# A nanobody on the aromatic face of a DNA primase

A tryptophan marks this site on the DNA primase of Muribaculaceae. It sits on a strand, in a patch shared with a histidine, a valine and phenylalanines, bordered by loops that carry lysines. The binder is a nanobody, numbered sequentially along its chain. Every structure and binding effect described here is a computational prediction, not a measurement.

Target sequence: MNIDEIRKVSLVEFLNQLGYQPTGRDSKGLWFYAPYRSERKPSFHVNPRKGVWFDFGSGAGGDIFTLAENCVTPPTSSDRRSSSPKK

Starting nanobody: QVQLQESGGGLEQPGGSLRLSCATSGVTGDIYGMGWYRQAPGKQRELVATFAPGGKRIYADFVEGRFTISRDNAKNTVYLQMNGLRPEDTAVYYCHALVLSDSRGDPDHYWGQGTQVTVSS

Structure prediction before any mutation:
């Protein structure tokens, strides 16, 4: 998906197109498992109205462009983001 | 202007307890997240416990039921009750608030100064 296509889709549409479905919902948005790492509980939240996401498990957050970057170049399956030591 | 003030850190023995407090003021947007992260020397900052959207409480796996996050909305204060302290819990503990403004793609992160927790061996 190129930048022009990313500009035209929401965060939720982007995740759906990659095969990720929400695991829950609240008044501010939708919960997912983080698409770029393994985790036991969903800690990745999307606020579609503001166009932002926040990964409460790692403390990372951003917009659709930063999410697309993480999904194109995912960390290894053994890596944890920001809140864990790197191996 | 948003201000976060932590208190309650200190020195404890293994198995001991501490209660951290974080008073907030000046918040004018929707609070999206509110909780605690920690950073030990030479390590990356990591989640301890946080309130998240939908009234959800998220705890890091290493907490193992030892810590409890709570809040008193009348006082705009979030607490972390820390029981069963271990030397590995030694770190600076930071209060964190994530506030959504009306600006698109621009969540505001606020961090307190940090409060030191030291658990001696």
């Amino acid at each position: 998906m190129n930048i022009d296509e990313i500009r035209k889709v929401s965060l939720v549409e982007f995740l759906n197109q990659l095969g990720y479905q929400p695991t829950g919902r609240d008044s501010k948005g939708l919960w997912f498992y983080a698409p770029y790492r393994s985790e036991r509980k969903p800690s990745f939240h999307v606020n579609p109205r503001k166009g932002v996401w926040f990964d409460f498990g790692s403390g990372a957050g951003g917009d659709i462009f930063t999410l697309a970057e993480n999904c194109v170049t995912p960390p290894t399956s053994s890596d944890r983001r920001s809140s864990s030591p790197k191996k | 202007q948003v201000q976060l003030q932590e208190s309650g850190g200190g020195l404890e023995q293994p198995g001991g307890s501490l209660r951290l407090s974080c008073a907030t003021s000046g918040v004018t947007g929707d609070i999206y997240g509110m909780g605690w992260y920690r950073q030990a020397p030479g390590k990356q900052r990591e989640l301890v416990a946080t309130f998240a959207p939908g009234g959800k409480r998220i705890y890091a796996d290493f907490v193992e039921g030892r810590f409890t996050i709570s809040r008193d909305n009348a006082k705009n204060t979030v607490y972390l009750q820390m029981n069963g302290l271990r030397p590995e819990d030694t770190a600076v503990y930071y209060c964190h608030a994530l506030v959504l403004s009306d600006s698109r793609g621009d969540p505001d992160h606020y961090w307190g100064q940090g409060t030191q927790v030291t658990v001696s061996s």

At the start, the binder's CDR2 loop lies across target W31 and F56, CDR1 reaches toward K28 and H45, and CDR3 extends over K50, V52 and F54. Each round mutates the reference, meaning the best design so far, and is compared with it.

## The edges near target K28 and K50

Judged against the starting design, D30S+P53L is predicted in round 1 to confer diminished binding. Binder D30 in CDR1 forms a salt bridge with target K28, while P53 in CDR2 nestles among target K28, W31, H45 and F56. Serine removes the charge, and leucine replaces a compact ring with a longer, mobile branch. The mutant cannot be placed reliably on the target, and either change could be responsible.

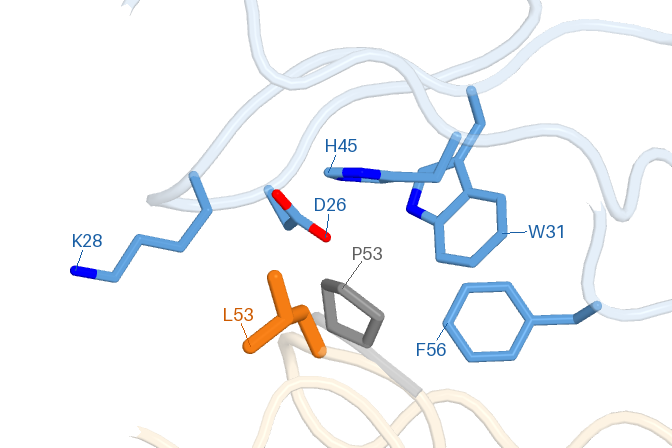
P53L, with the old side chain in gray, the new one in orange, and target D26, K28, W31, H45 and F56 in blue. In every panel, a dashed line is a polar contact in that particular model; the description keeps to bonds found in a majority of the models.

Round 2 brings L100Y in CDR3, and the computed effect is favorable for binding. The leucine rests against target K50 alone. Tyrosine keeps that contact, spreads across target H45, N47 and V52, and hydrogen-bonds to H45, while binder Y32 gives up its hold on H45 and N47. A broad ring with a polar tip seems well suited to this partly polar, partly greasy surface. The mutant becomes the reference.

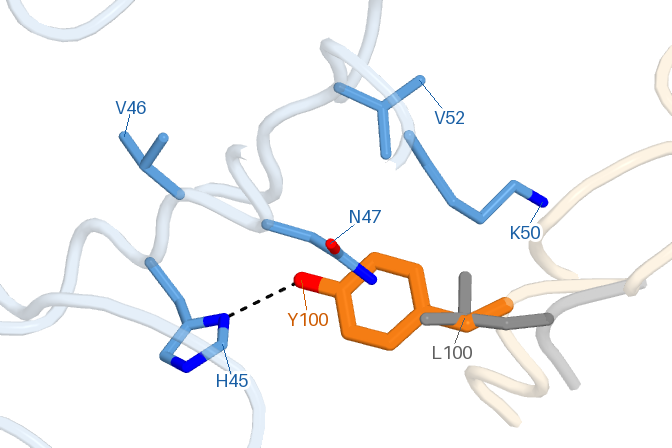
L100Y beside target H45, N47, K50 and V52.

In round 3, S101F makes predicted binding essentially no different. The backbone of binder S101 hydrogen-bonds to target K50, whereas the phenylalanine finds no lasting partner. Nearby, binder P107 settles against target V52, which may offset the loss. A large hydrophobic group apparently earns little without a surface to cover, and serine stays.

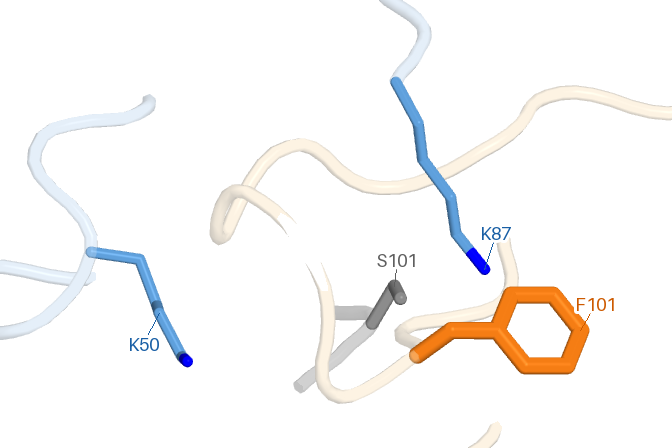
S101F with target K50 and K87.

Introduce D108I in round 4 and the result is a decline in predicted binding. In the reference, this CDR3 aspartate forms a salt bridge with target K50. Isoleucine cannot pair with a charge and makes no persistent contact. Binder Y37 and H96 also lose touch with target F56 and F54, respectively. Despite some new packing elsewhere, an acid near the lysine appears more useful, and D108 is retained.

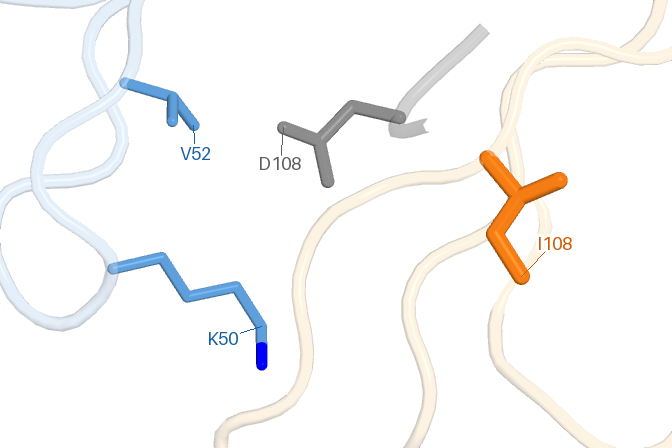
D108I near target K50 and V52.

## CDR2 against target W31 and F56

Compared with the reference, A52D in round 5 confers diminished binding in the model. The methyl group of binder A52 fits against both target W31 and F56. Aspartate keeps only the tryptophan contact and brings its negative charge close to target D26, while binder K56 comes away from W31. Repulsion and the cost of crowding a charge against aromatic rings probably outweigh a new salt bridge between binder D61 and target K41.

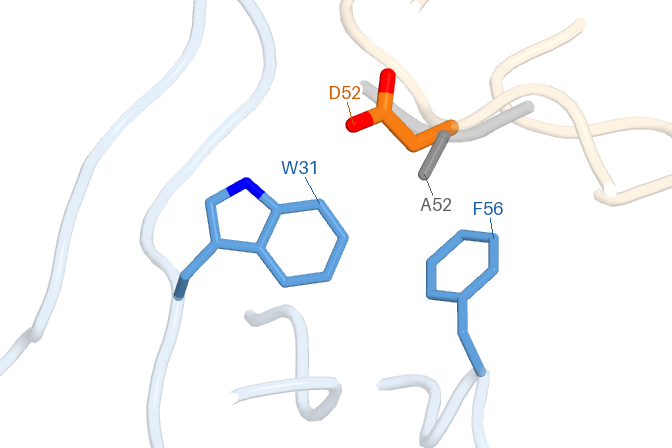
A52D against target W31 and F56.

The mutation for round 6 is I58Y, and its predicted effect on binding is unfavorable. Binder I58 leans on target W31 and F56. Tyrosine keeps both, reaches target S43 and hydrogen-bonds to the backbone of P42. However, the nanobody shifts, and its framework residue Y37 loses target F56 and G59. The larger ring may gain its local contacts at the expense of the overall fit, so isoleucine remains.

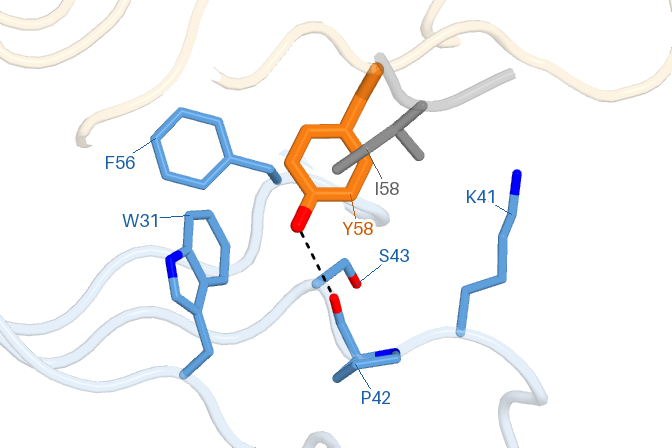
I58Y among target W31, P42, S43 and F56.

P53H, in round 7, makes predicted binding much weaker. The binder's proline lies against the rings of target W31, H45 and F56, and with histidine in its place no dependable pose emerges. Here the position is changed alone. Since the leucine-bearing mutant also lacks a reliable pose, this spot likely suits proline's small nonpolar ring, the backbone bend it imposes, or both.

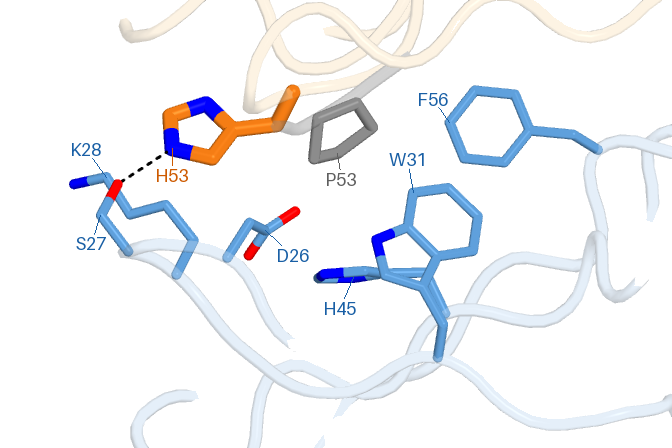
P53H with target K28, W31, H45 and F56.

Combine F51K+I58Y in round 8 and predicted binding declines. Binder position 51 only grazes target F56, whether it holds phenylalanine or lysine. Y58 again reaches target S43 and the P42 backbone, now touching K41 too, and again the pose moves and binder Y37 lets go of target F56. The resemblance to round 6 suggests that the tyrosine is enough to explain the loss, leaving the lysine's own effect unknown.

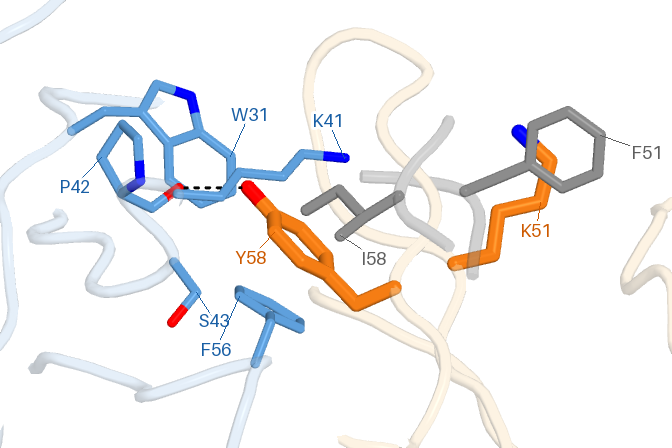
F51K+I58Y with target W31, K41, P42, S43 and F56.

Against the same reference, round 9's A52G+S103T is expected to confer diminished binding. Glycine removes the methyl group that meets target W31 and F56, and loosens the CDR2 backbone. Threonine replaces a CDR3 serine that only brushes target K50. The pose becomes uncertain. The alanine's closer involvement makes its loss the likelier cause, although the pair cannot be separated.

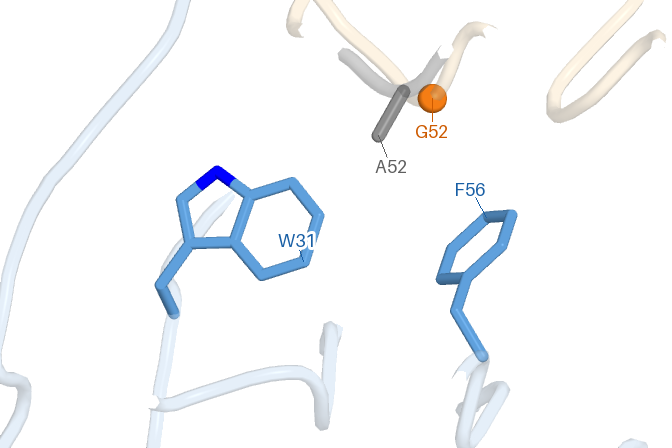
A52G beside target W31 and F56.

## Across the face, from target K50 to D26

Round 10 tries Y100G, with a computed effect that is unfavorable for binding. The binder's tyrosine covers target H45, N47, K50 and V52, whereas glycine keeps only a faint touch on K50 and loses the hydrogen bond to H45. Tyrosine now outranks both leucine and glycine here, which suggests that this position rewards a side chain broad enough to span the patch.

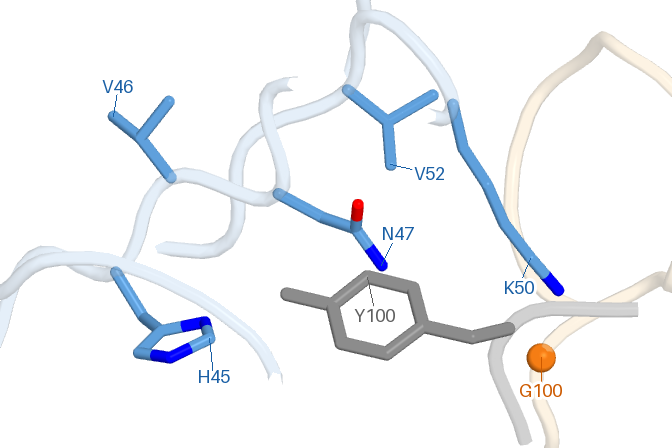
Y100G opposite target H45, N47, K50 and V52.

In round 11, A52G+K56I makes modelled binding much weaker. Both of the original CDR2 residues touch target W31, and A52 also meets target F56. With the methyl group gone and the long lysine exchanged for a shorter, branched side chain, the nanobody has no convincing placement. Both designs containing G52 behave this way, which casts suspicion on glycine without isolating it.

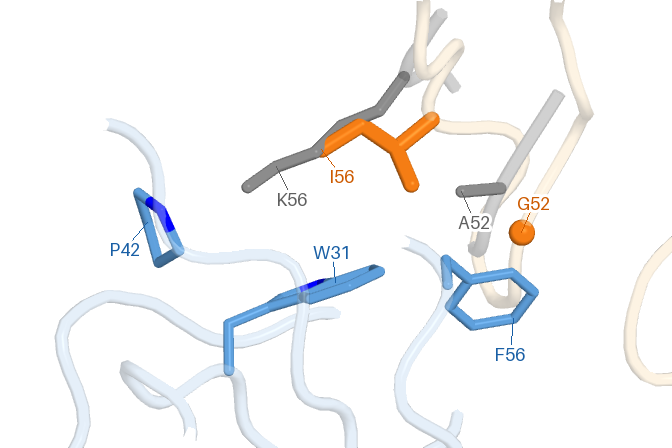
A52G+K56I with target W31, P42 and F56.

Introduce L98Y in round 12 and there is no real shift in predicted binding. In the reference, this CDR3 leucine touches target F54 and F56. Tyrosine keeps only F56, but the nanobody moves, and its framework residues Q44 and R45 gain hydrogen bonds to the target backbone at T76 and G59. The gains and losses seem to balance, and leucine is kept.

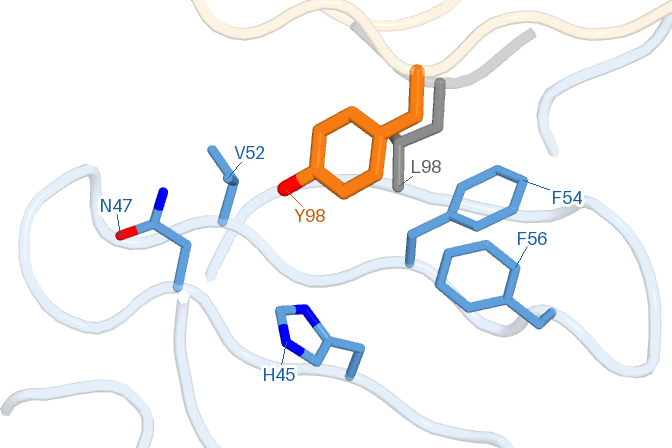
L98Y with target V52, F54 and F56.

Judged against the reference, K56R+D102E in round 13 is predicted to confer improved binding. Binder R56 lies against target W31, as the lysine does before it. In CDR3, D102 just skims target K50, and E102 has no stable partner. Arginine's flat, charged end can stack well on a tryptophan, but the contacts do not explain the gain, and neither mutation can claim it alone. Both enter the new reference.

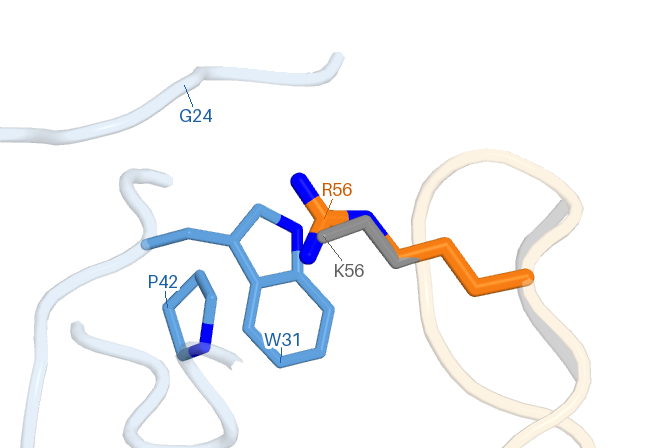
K56R with target G24, W31 and P42.

Round 14 makes the CDR2 mutation G54S, and the predicted effect on binding is strongly unfavorable. The binder's glycine sits at the edge of contact with target D26. Serine adds a hydrogen bond to target S27, yet binder Y37 and L98 lose target F56, and Y100 loses its hydrogen bond to target H45. The turn beside P53 may need glycine's backbone freedom or its lack of bulk, so that even a small addition unsettles distant contacts.

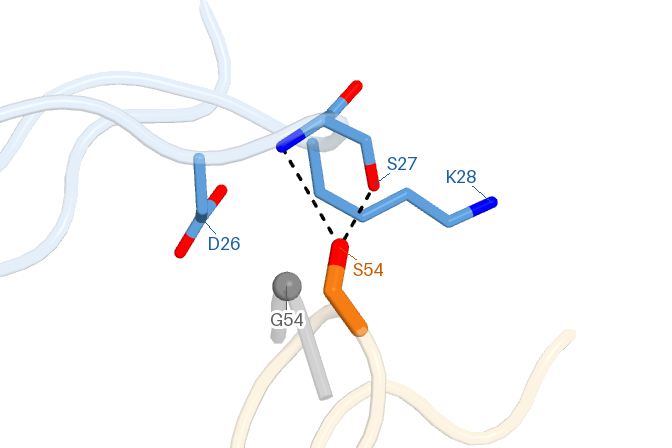
G54S near target D26, S27 and K28, with the old binder laid onto the new pose.

## CDR3 over target V52 and F54

P107F makes predicted binding stronger in round 15. In the reference, binder P107 has no consistent contact, whereas phenylalanine covers target V52 and F54, a plausible hydrophobic match. The pose shifts: binder D30 pairs with target K28, Y32 hydrogen-bonds to target N47, and I58 reaches target S43. Binder Y37 leaves target F56 and G59, so those contacts, also lost in round 6, appear replaceable. This mutant becomes the reference.

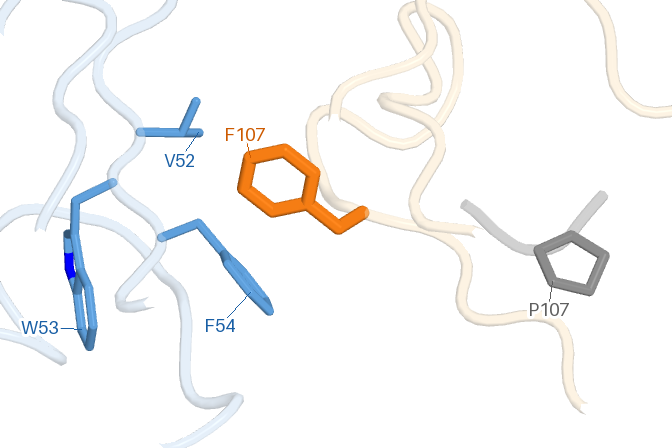
P107F over target V52, W53 and F54, with the old binder laid onto the new pose.

Introduce Y100L+F107P in round 16, restoring both starting residues, and predicted binding declines sharply. In the reference, binder Y100 covers target K50 and V52, and F107 covers V52 and F54. Leucine makes only glancing contacts, proline keeps V52 alone, and the pose moves again, breaking the hydrogen bond from binder Y32 to target N47. The loss agrees with the separate gains from each aromatic residue, and the reference stands.

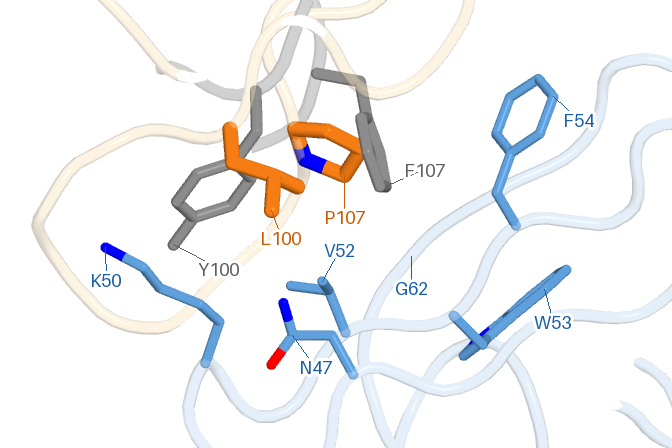
Y100L+F107P with target N47, K50, V52 and F54.

## The assembled interface

The best design is that of round 15, carrying K56R+L100Y+D102E+P107F. It is predicted to bind far better than the start, with a confidently modelled interface in which binder E102 now forms a salt bridge with target K50.

Final nanobody: QVQLQESGGGLEQPGGSLRLSCATSGVTGDIYGMGWYRQAPGKQRELVATFAPGGRRIYADFVEGRFTISRDNAKNTVYLQMNGLRPEDTAVYYCHALVYSESRGDFDHYWGQGTQVTVSS

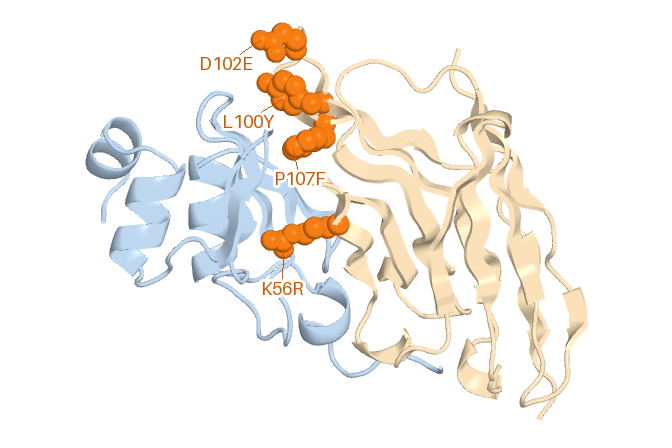
The final complex, with the target in pale blue, the binder in pale orange and the side chains that differ from the start as orange spheres.

## What this target asks of a binder

Around target W31 and F56, the predictions favor a close-fitting CDR2, with alanine at binder position 52, proline at 53, glycine at 54 and isoleucine at 58. Arginine at 56 lies against the tryptophan, though it is supported only together with E102.

Over target K50, V52 and F54, they favor aromatic coverage from CDR3, with tyrosine at binder position 100 and phenylalanine at 107, alongside leucine or tyrosine at 98. The packing of Y100 persists in the final model even though its hydrogen bond to target H45 does not. Acids suit the bordering lysines: binder D30 pairs with target K28, and D108 or E102 with target K50, depending on the design.

The predictions disfavor a negative charge at binder position 52, larger residues at 53, 54 or 58, a smaller one at 100, and isoleucine in place of the acid at 108. A new hydrogen bond in CDR2 is a poor trade when it disturbs the wider fit, and added bulk is predicted to help where CDR3 has target surface to cover.